The binder covers a surface of adenylate cyclase from a Verrucomicrobiota bacterium made up of several strands, a neighbouring helical stretch and the N-terminal loop. The strands offer hydrophobic side chains bordered by charged ones. All structures and outcomes described here are computed, and none has been measured.

Target sequence: MNNPARNGREIERKFLVKELPPGLDRFRSYPIAQGYLANEPGGRHVRLRKKGKTASLTFKVGRGNAREEREIQLSAKQFAALWPATVGRRLRKLRHEVPWKDLIIEIDTYRGRNAGLVVAEVEFPSQAAARKFQPPSWFGREVTGEKRYSNVKLARE

Starting design, a 77-residue minibinder: NKITKKIVKELLEIIEQLAKWLLEEFPDEDGEDIKEVKEILKEVKDGRKNGDVDDPKRKKKAIKLLYKLLDLEIKLD

Folding the sequences together gives this model.
């Protein structure tokens, strides 16, 4: 039996976006719908996510810019069966993946009640790489770790 | 209700699959973490057999078992 959960440590920084760069529509993009099953103290949560055609269940634990993450792939049937458990804790966004030097910038354009919000997320291979990152000029204020901009809070309906 | 029963059913299936995988991946482990995985697997199998009580606590309990199992996976990893 293959491991149903994918092991990982997520190190990321998060920024507001002042203006979208020209040519954004040329980069890979996909819709994201996500919802939360429950949240526990200590930054622990389980979410369902549909990313384009792919569905998953993700467990996260930790605070700040680094978290333990485990992702389980879901069939379309499993996603549909679990999705009602997320009522009231959902968000939708469009994600563009923008290569930047040796990194990928994920630009999330939020929809629905979060419309108007655009956030850039950058994942790093190490804390040292995260500290060295020099944001592009079109990034705005860094919001890493601010609860207001956590997807858990943004998902409240 | 029918929606809650379906949610619980799918959660227990996921938990069972993950618990079985952990026991197969760490066959020589005999510590308290593996003992807890075995207890979770037993509880999940019993819960799938003891269906049909429409109890909203069943969904919350299943979610807590999932959290516990994932915490154990992190410890074992």
């Amino acid at each position: 039996m293959n491991n149903p959960a994918r092991n990982g440590r997520e190190i990321e920084r998060k920024f507001l976006v002042k203006e979208l760069p020209p040519g954004l529509d040329r980069f890979r993009s996909y819709p994201i719908a996500q919802g939360y099953l429950a949240n526990e103290p200590g930054g622990r949560h389980v979410r369902l996510r549909k990313k384009g055609k792919t569905a998953s269940l993700t467990f996260k634990v930790g605070r700040g810019n680094a978290r333990e993450e485990r992702e389980i792939q879901l069939s379309a049937k499993q996603f549909a069966a679990l999705w009602p458990a997320t009522v009231g804790r959902r968000l939708r966004k469009l994600r563009h993946e923008v290569p930047w030097k040796d990194l990928i910038i994920e630009i999330d354009t939020y929809r629905g009640r979060n419309a108007g919000l655009v956030v850039a997320e950058v994942e790093f291979p190490s804390q040292a790489a995260a500290r060295k990152f020099q944001p592009p000029s079109w990034f705005g204020r860094e919001v890493t770790g601010e609860k207001r901009y956590s997807n858990v809070k943004l998902a409240r309906e | 209700n029918k929606i809650t029963k379906k949610i619980v059913k799918e959660l227990l299936e996921i938990i069972e699959q993950l618990a079985k995988w952990l026991l197969e991946e760490f066959p020589d482990e005999d510590g308290e973490d593996i003992k807890e995985v075995k207890e979770i697997l037993k509880e999940v199998k019993d819960g799938r057999k003891n269906g049909d009580v429409d109890d909203p606590k069943r969904k919350k309990k299943a979610i807590k078992l999932l959290y516990k199992l994932l915490d154990l996976e992190i410890k074992l990893d």

Binder helix 1 lies against target Ala81, Leu82, Pro84 and Ala85, and reaches the N-terminal loop at Pro4. Helix 3 crosses the strands around target Phe59, with salt bridges to target Glu40, Arg44 and Arg70. Each trial mutates the template, meaning the best design so far, and is compared with it. Mutations always refer to the binder.

Trial 1 is Gln17Val+Glu73Asp. Gln17 grazes target Met1 and Pro4, while Glu73 packs against target Arg70 and forms a salt bridge with it. The pair is flagged for a possible large loss of predicted affinity. The variant has no reliable pose. Aspartate keeps the charge but may be too short to hold the arginine, although its effect cannot be separated from that of the valine.

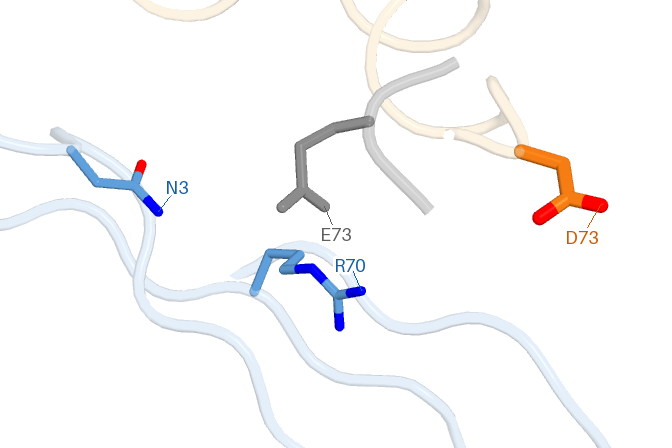
Glu73Asp, overlaid on the template's pose, near target Asn3 and Arg70, with the old side chain gray, the new one orange and target residues blue. Each close-up shows one of several predicted models, with close polar atoms joined by dashes; the text counts only contacts that most of the models share.

Trial 2 is Leu11Tyr+Leu66Gln+Asp71Trp. Leu11 rests on target Leu82, Leu66 lightly touches target Val46 and Leu57, and Asp71 pairs with target Arg44. The mutant is predicted to bind far less avidly than the template. No dependable placement emerges. Removing a salt bridge and bringing polar groups to two hydrophobic sites could each contribute.

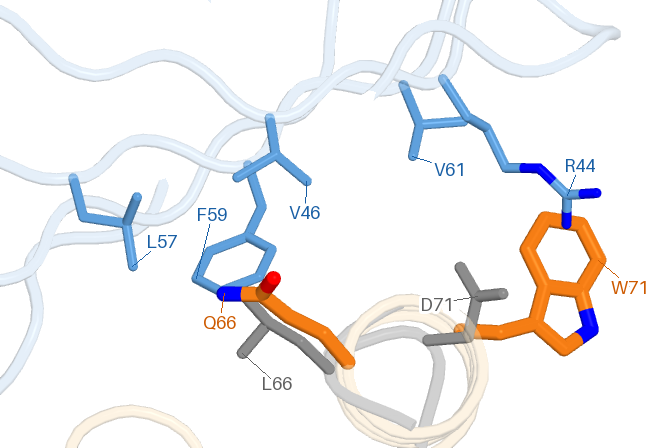
Leu66Gln and Asp71Trp with target Arg44, Val46, Leu57 and Phe59.

Trial 3 is Ile3Val+Leu11Phe+Leu18Phe, all in helix 1. Ile3 contacts target Pro84, Leu11 contacts target Leu82, and Leu18 skims target Pro4 and Ala5. The combination leaves a much weaker predicted binder, whose position on the target is uncertain. All three sites remain hydrophobic, so shape is the likelier problem, perhaps crowding by the two rings.

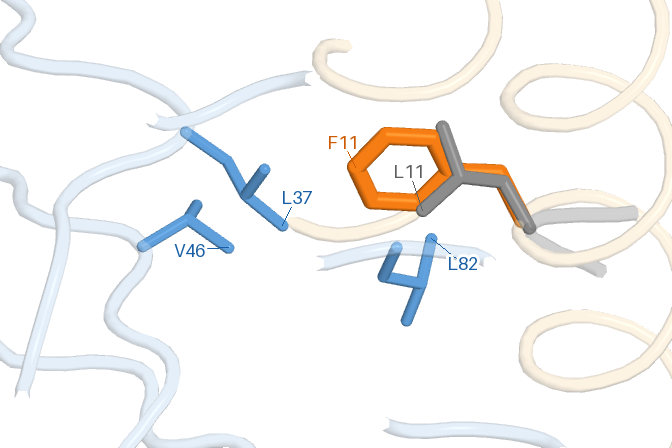
Leu11Phe with target Leu37, Val46 and Leu82.

Trial 4 is Leu70Phe alone. Leu70, in helix 3, packs against target Phe59. Swapping in phenylalanine is expected to give a stronger binder. The ring keeps that contact and adds target Leu57, Arg70 and Ile72, while binder Tyr67 picks up target Arg44. A broad, flat side chain probably covers this hydrophobic part of the strands more fully than leucine does. The variant becomes the template.

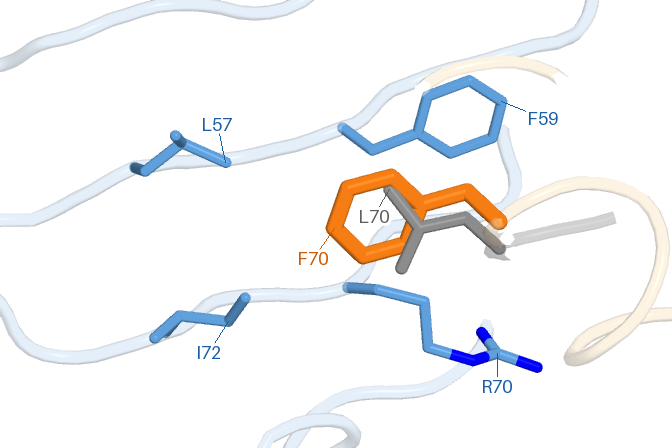
Leu70Phe with target Leu57, Phe59, Arg70 and Ile72.

Trial 5 is Glu10Lys+Ile14Asp+Tyr67His. Glu10 lies against target Gln78, Ala81 and Leu82, and Ile14 against target Met1. Tyr67 hydrogen-bonds to the backbone of target Ala38 and Val46 and packs among nearby residues, including His45 and Phe59. The computed result flags a possible large drop in affinity. No convincing complex forms in the model. The charge reversal, the new carboxylate at a hydrophobic site and the smaller, more polar ring are all plausible causes.

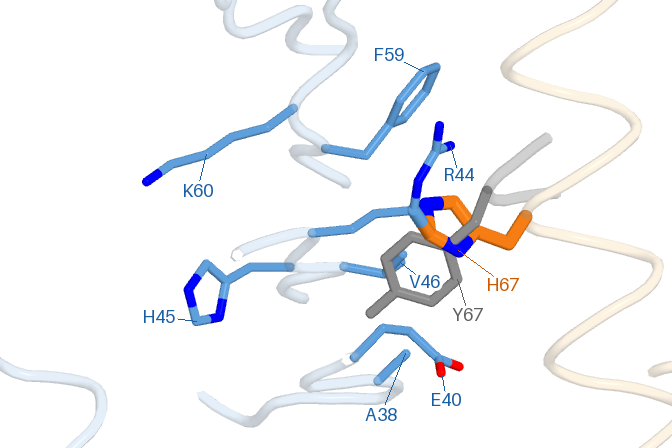
Tyr67His with target Ala38, Glu40, His45, Val46 and Phe59.

Trial 6 is Leu66Asp+Phe70Leu. Leu66 touches target Val46, and Phe70 spans target Leu57, Phe59, Arg70 and Ile72. According to the prediction, this mutant should bind far less avidly than the template, and its pose is unresolved. The starting design docks with Leu70, so the loss of the pose points to Asp66. Burying a charge beside valine is probably costly.

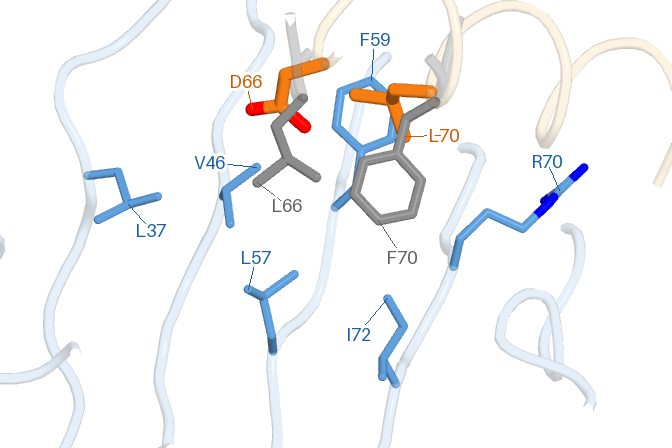
Phe70Leu and Leu66Asp, overlaid on the template's pose, with target Val46, Leu57, Phe59 and Ile72.

Trial 7 is Ile7Trp+Leu66Ser+Glu73Asp. Ile7 sits on target Pro84 and Ala85, Leu66 on target Val46, and Glu73 pairs with target Arg70. These mutations leave the binder far weaker in the model, with no trustworthy pose. Tryptophan may be too bulky for its site. The other two changes echo earlier losses, with a polar residue at 66 and aspartate at 73, but none is isolated here.

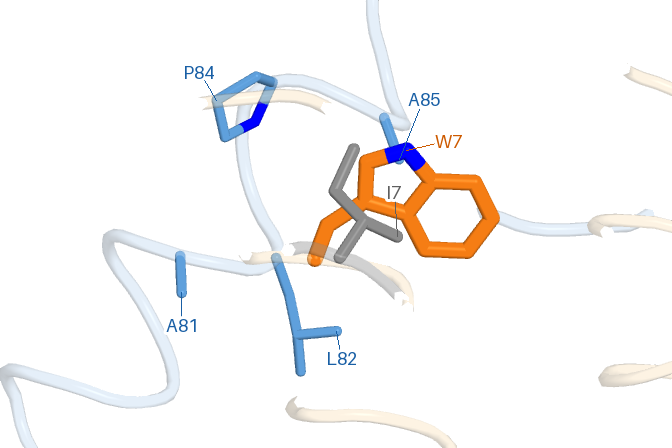
Ile7Trp with target Ala81, Leu82, Pro84 and Ala85.

Trial 8 is Leu11Val+Phe70Trp+Asp77Tyr. Leu11 contacts target Leu82, Phe70 covers the patch around target Phe59, and Asp77 forms a salt bridge with target Arg70. Swapping in all three is predicted to weaken binding greatly. Val11 hardly reaches Leu82, and Tyr77 trades the salt bridge for packing on target Arg6. Trp70 leaves target Leu57 and Ile72 for the region of Val61 and Glu68. Binder Lys59 gains a backbone hydrogen bond to target Leu37 but approaches the like charge of target Arg89. Together these shifts suggest a binder pushed out of its former seat.

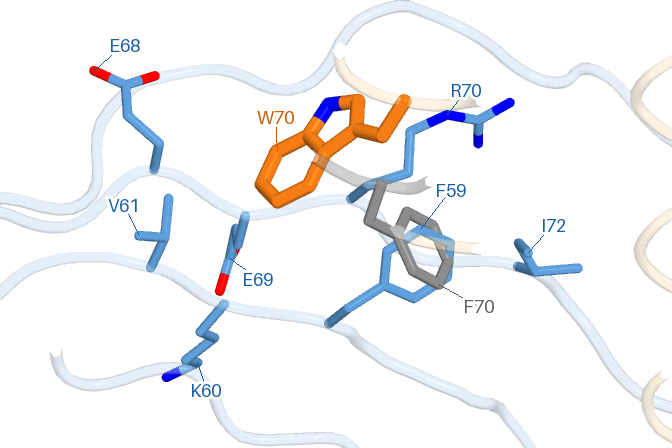
Phe70Trp with target Phe59, Val61, Glu68, Arg70 and Ile72.

Trial 9 is Glu10Ala+Phe70Met. Glu10 touches target Gln78, Ala81 and Leu82, and Phe70 touches target Leu57, Phe59, Arg70 and Ile72. The prediction flags a possible affinity loss. Ala10 retains only Leu82, and Met70 only Phe59 and Arg70. Flexible methionine seems to cover less of the patch than the ring, much as leucine does, though both mutations shed contacts.

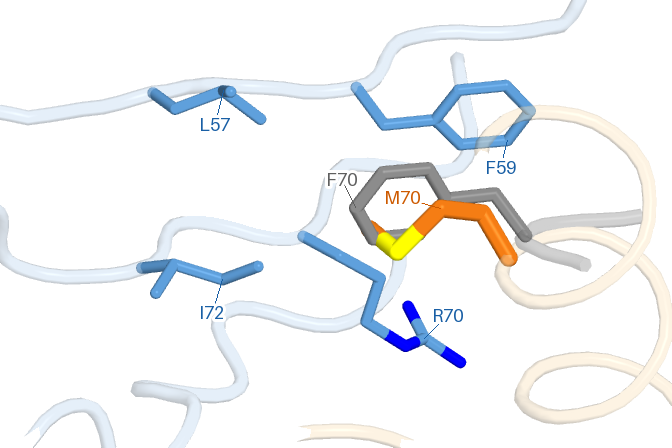
Phe70Met with target Leu57, Phe59, Arg70 and Ile72.

Trial 10 is Leu11Glu alone. Leu11 packs against target Leu82. The mutant is expected to bind far less avidly than the template, and the model cannot place it with confidence. A carboxylate here probably gives up its surrounding water without finding a partner, while the leucine-to-leucine contact is lost.

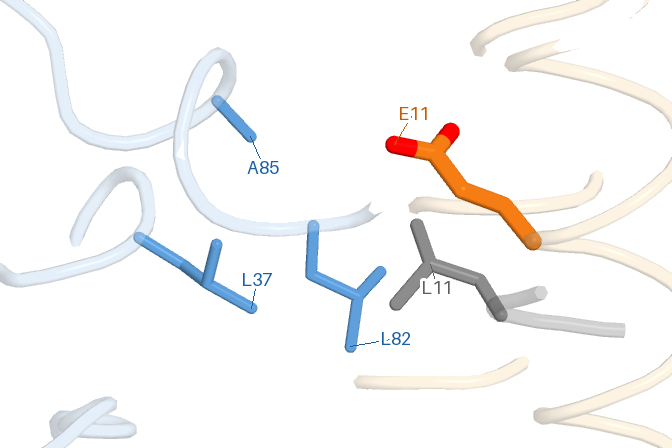
Leu11Glu, overlaid on the template's pose, with target Leu37, Leu82 and Ala85.

Trial 11 is Trp21Tyr+Tyr67Arg+Asp71Asn. Trp21 lies along target Asn2, Asn3 and Pro4 and hydrogen-bonds to the Asn2 backbone. Tyr67 occupies the site by target Ala38 and Val46, and Asp71 pairs with target Arg44. The set leaves a far weaker predicted binder with no settled pose. Placing a positive charge near Arg44 while removing that residue's acidic partner is a plausible explanation.

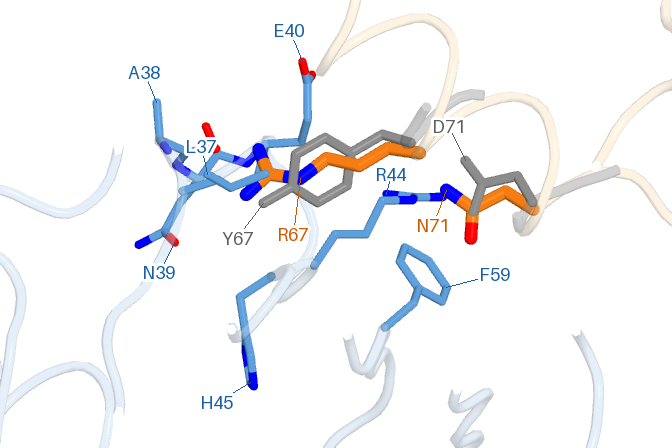
Tyr67Arg and Asp71Asn, overlaid on the template's pose, with target Ala38, Glu40, Arg44 and Phe59.

Trial 12 is Glu10Arg+Ile74Thr. Glu10 rests against target Gln78, Ala81 and Leu82, and Ile74 against target Phe59 and Glu68. Swapping in this pair is computed to give a much weaker binder, which lacks a reliable pose. As in trial 5, a positive charge at 10 may suit the target helix poorly. Threonine also makes position 74 smaller and more polar, so the cause is unresolved.

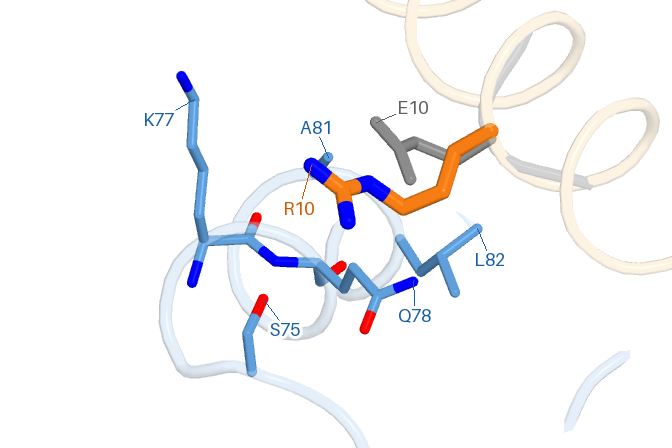
Glu10Arg, overlaid on the template's pose, with target Lys77, Gln78, Ala81 and Leu82.

Trial 13 is Trp21Tyr+Tyr67Phe. Trp21 contacts target Asn2 through Pro4, and Tyr67 combines extensive packing with hydrogen bonds to the backbone of target Ala38 and Val46. The model flags a possible affinity gain. Phe67 loses those bonds but still packs against target Ala38, Glu40, Arg44, His45, Val46 and Phe59. Tyr21 makes no consistent contact, and binder Ile74 gains target Arg70. The ring at 67 evidently matters more than its hydroxyl, but the contacts do not explain the gain. Both mutations enter the template.

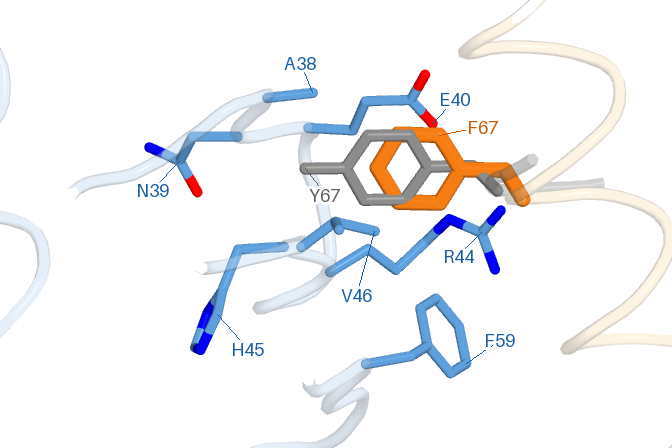
Tyr67Phe with target Ala38, Glu40, Arg44, His45, Val46 and Phe59.

Trial 14 is Leu18Phe+Phe70Tyr. Leu18 only brushes target Met1 and Ile72, while Phe70 contacts target Leu57, Phe59, Arg70 and Ile72. By prediction, the mutant should bind less avidly than the template. Phe18 reaches Phe59 and Ile72, and Tyr70 exchanges Leu57 and Ile72 for target Val61. Binder Ile74 loses target Phe59 and Glu68. The added ring, the hydroxyl or both may displace helix 3.

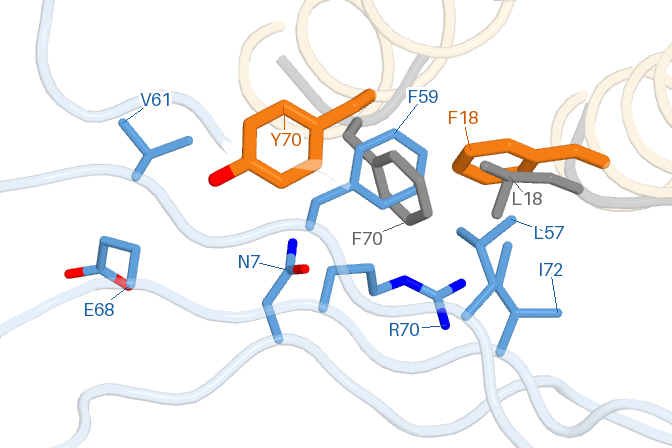
Phe70Tyr and Leu18Phe with target Leu57, Phe59, Val61, Arg70 and Ile72.

Trial 15 is Glu10Ala+Gln17Glu+Glu73Trp. Glu10 lies on target Gln78, Ala81 and Leu82, Gln17 touches target Met1, and Glu73 forms a salt bridge with target Arg70. The combination leaves a stronger predicted binder. Trp73 gives up the bridge but packs against target Pro4, Asn7, Arg70 and Ile72, the last of which binder Phe70 releases. Ala10 keeps Leu82, binder Glu17 and Glu13 hydrogen-bond to Gln78, and binder Ile14 gains Gln78 and Leu82. The indole may bridge loop and strand while alanine lets helix 1 settle closer, but no single mutation can be credited. All three are carried forward.

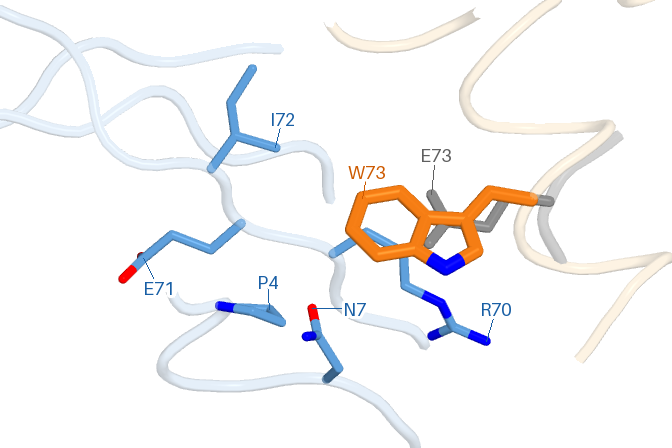
Glu73Trp with target Pro4, Asn7, Arg70 and Ile72.

Trial 16 is Ile14Val+Ile74Val+Asp77Ser. Ile14 contacts target Leu74, Gln78 and Leu82, Ile74 contacts target Phe59, Glu68 and Arg70, and Asp77 pairs with that arginine. Swapping in these residues is expected to leave binding about equally strong. Val14 loses Leu82, Val74 keeps the isoleucine's contacts, and Ser77 hydrogen-bonds to Arg70. New packing of binder Ile7 on target Pro84 and binder Phe70 on target Val46 may offset the small losses. The template is unchanged.

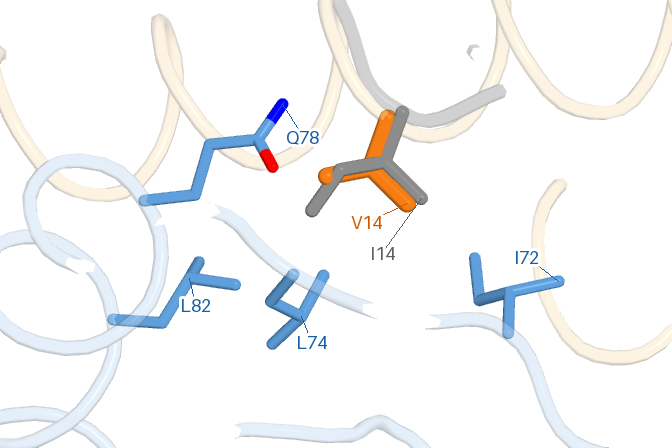
Ile14Val with target Ile72, Leu74, Gln78 and Leu82.

Trial 17 is Ile74Val alone. Ile74 packs against target Phe59, Glu68 and Arg70. The flag is for little or no change in predicted affinity. Val74 keeps Glu68 and Arg70 but loses Phe59, suggesting that the extra methyl group contributes little. The template keeps isoleucine.

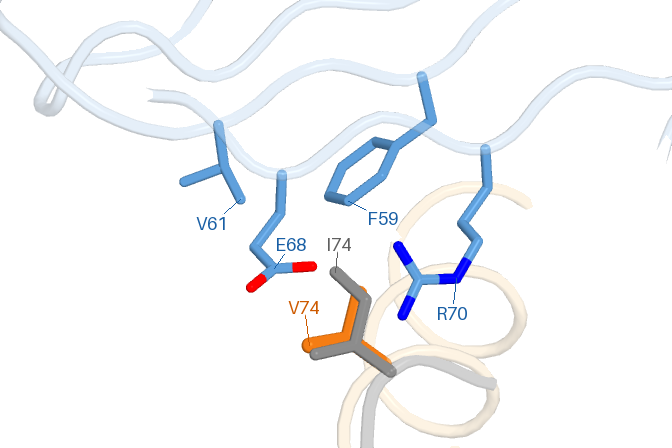
Ile74Val with target Phe59, Val61, Glu68 and Arg70.

The best design overall comes from trial 15 and carries Glu10Ala+Gln17Glu+Trp21Tyr+Tyr67Phe+Leu70Phe+Glu73Trp. It has a confidently modelled interface and is predicted to bind far better than the starting design.

Final design: NKITKKIVKALLEIIEELAKYLLEEFPDEDGEDIKEVKEILKEVKDGRKNGDVDDPKRKKKAIKLLFKLFDLWIKLD

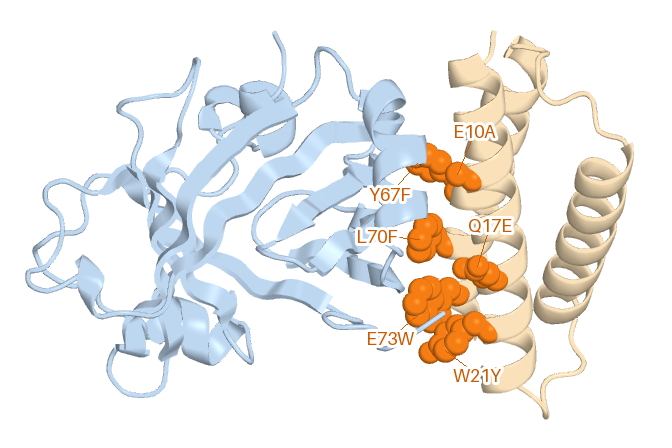
The whole final complex, with the target pale blue, the binder pale orange and side chains that differ from the start as orange spheres.

For this target, the predictions favor an aromatic face on helix 3. It has phenylalanine at 67 by target Val46 and His45, phenylalanine at 70 over target Leu57 and Phe59, and tryptophan at 73 between target Pro4 and Ile72. Only the gain from Phe70 is shown by a single mutation. Leucine at 66 and isoleucine or valine at 74 flank these rings. Binder Asp71 and Asp77 meet target Arg44 and Arg70, although serine at 77 appears tolerated.

On helix 1, the predictions favor aliphatic side chains at 3, 7, 10, 11 and 14, facing the target from Leu74 to Ala85, with glutamates at 13 and 17 to hydrogen-bond to target Gln78. The clearest things to avoid are acidic residues at binder positions 11 and 66. Evidence from combined mutations also argues against positive charge at 10 or 67, added rings at 7, 11 or 18, aspartate at 73, loss of the acid at 71, and methionine, tyrosine or tryptophan at 70.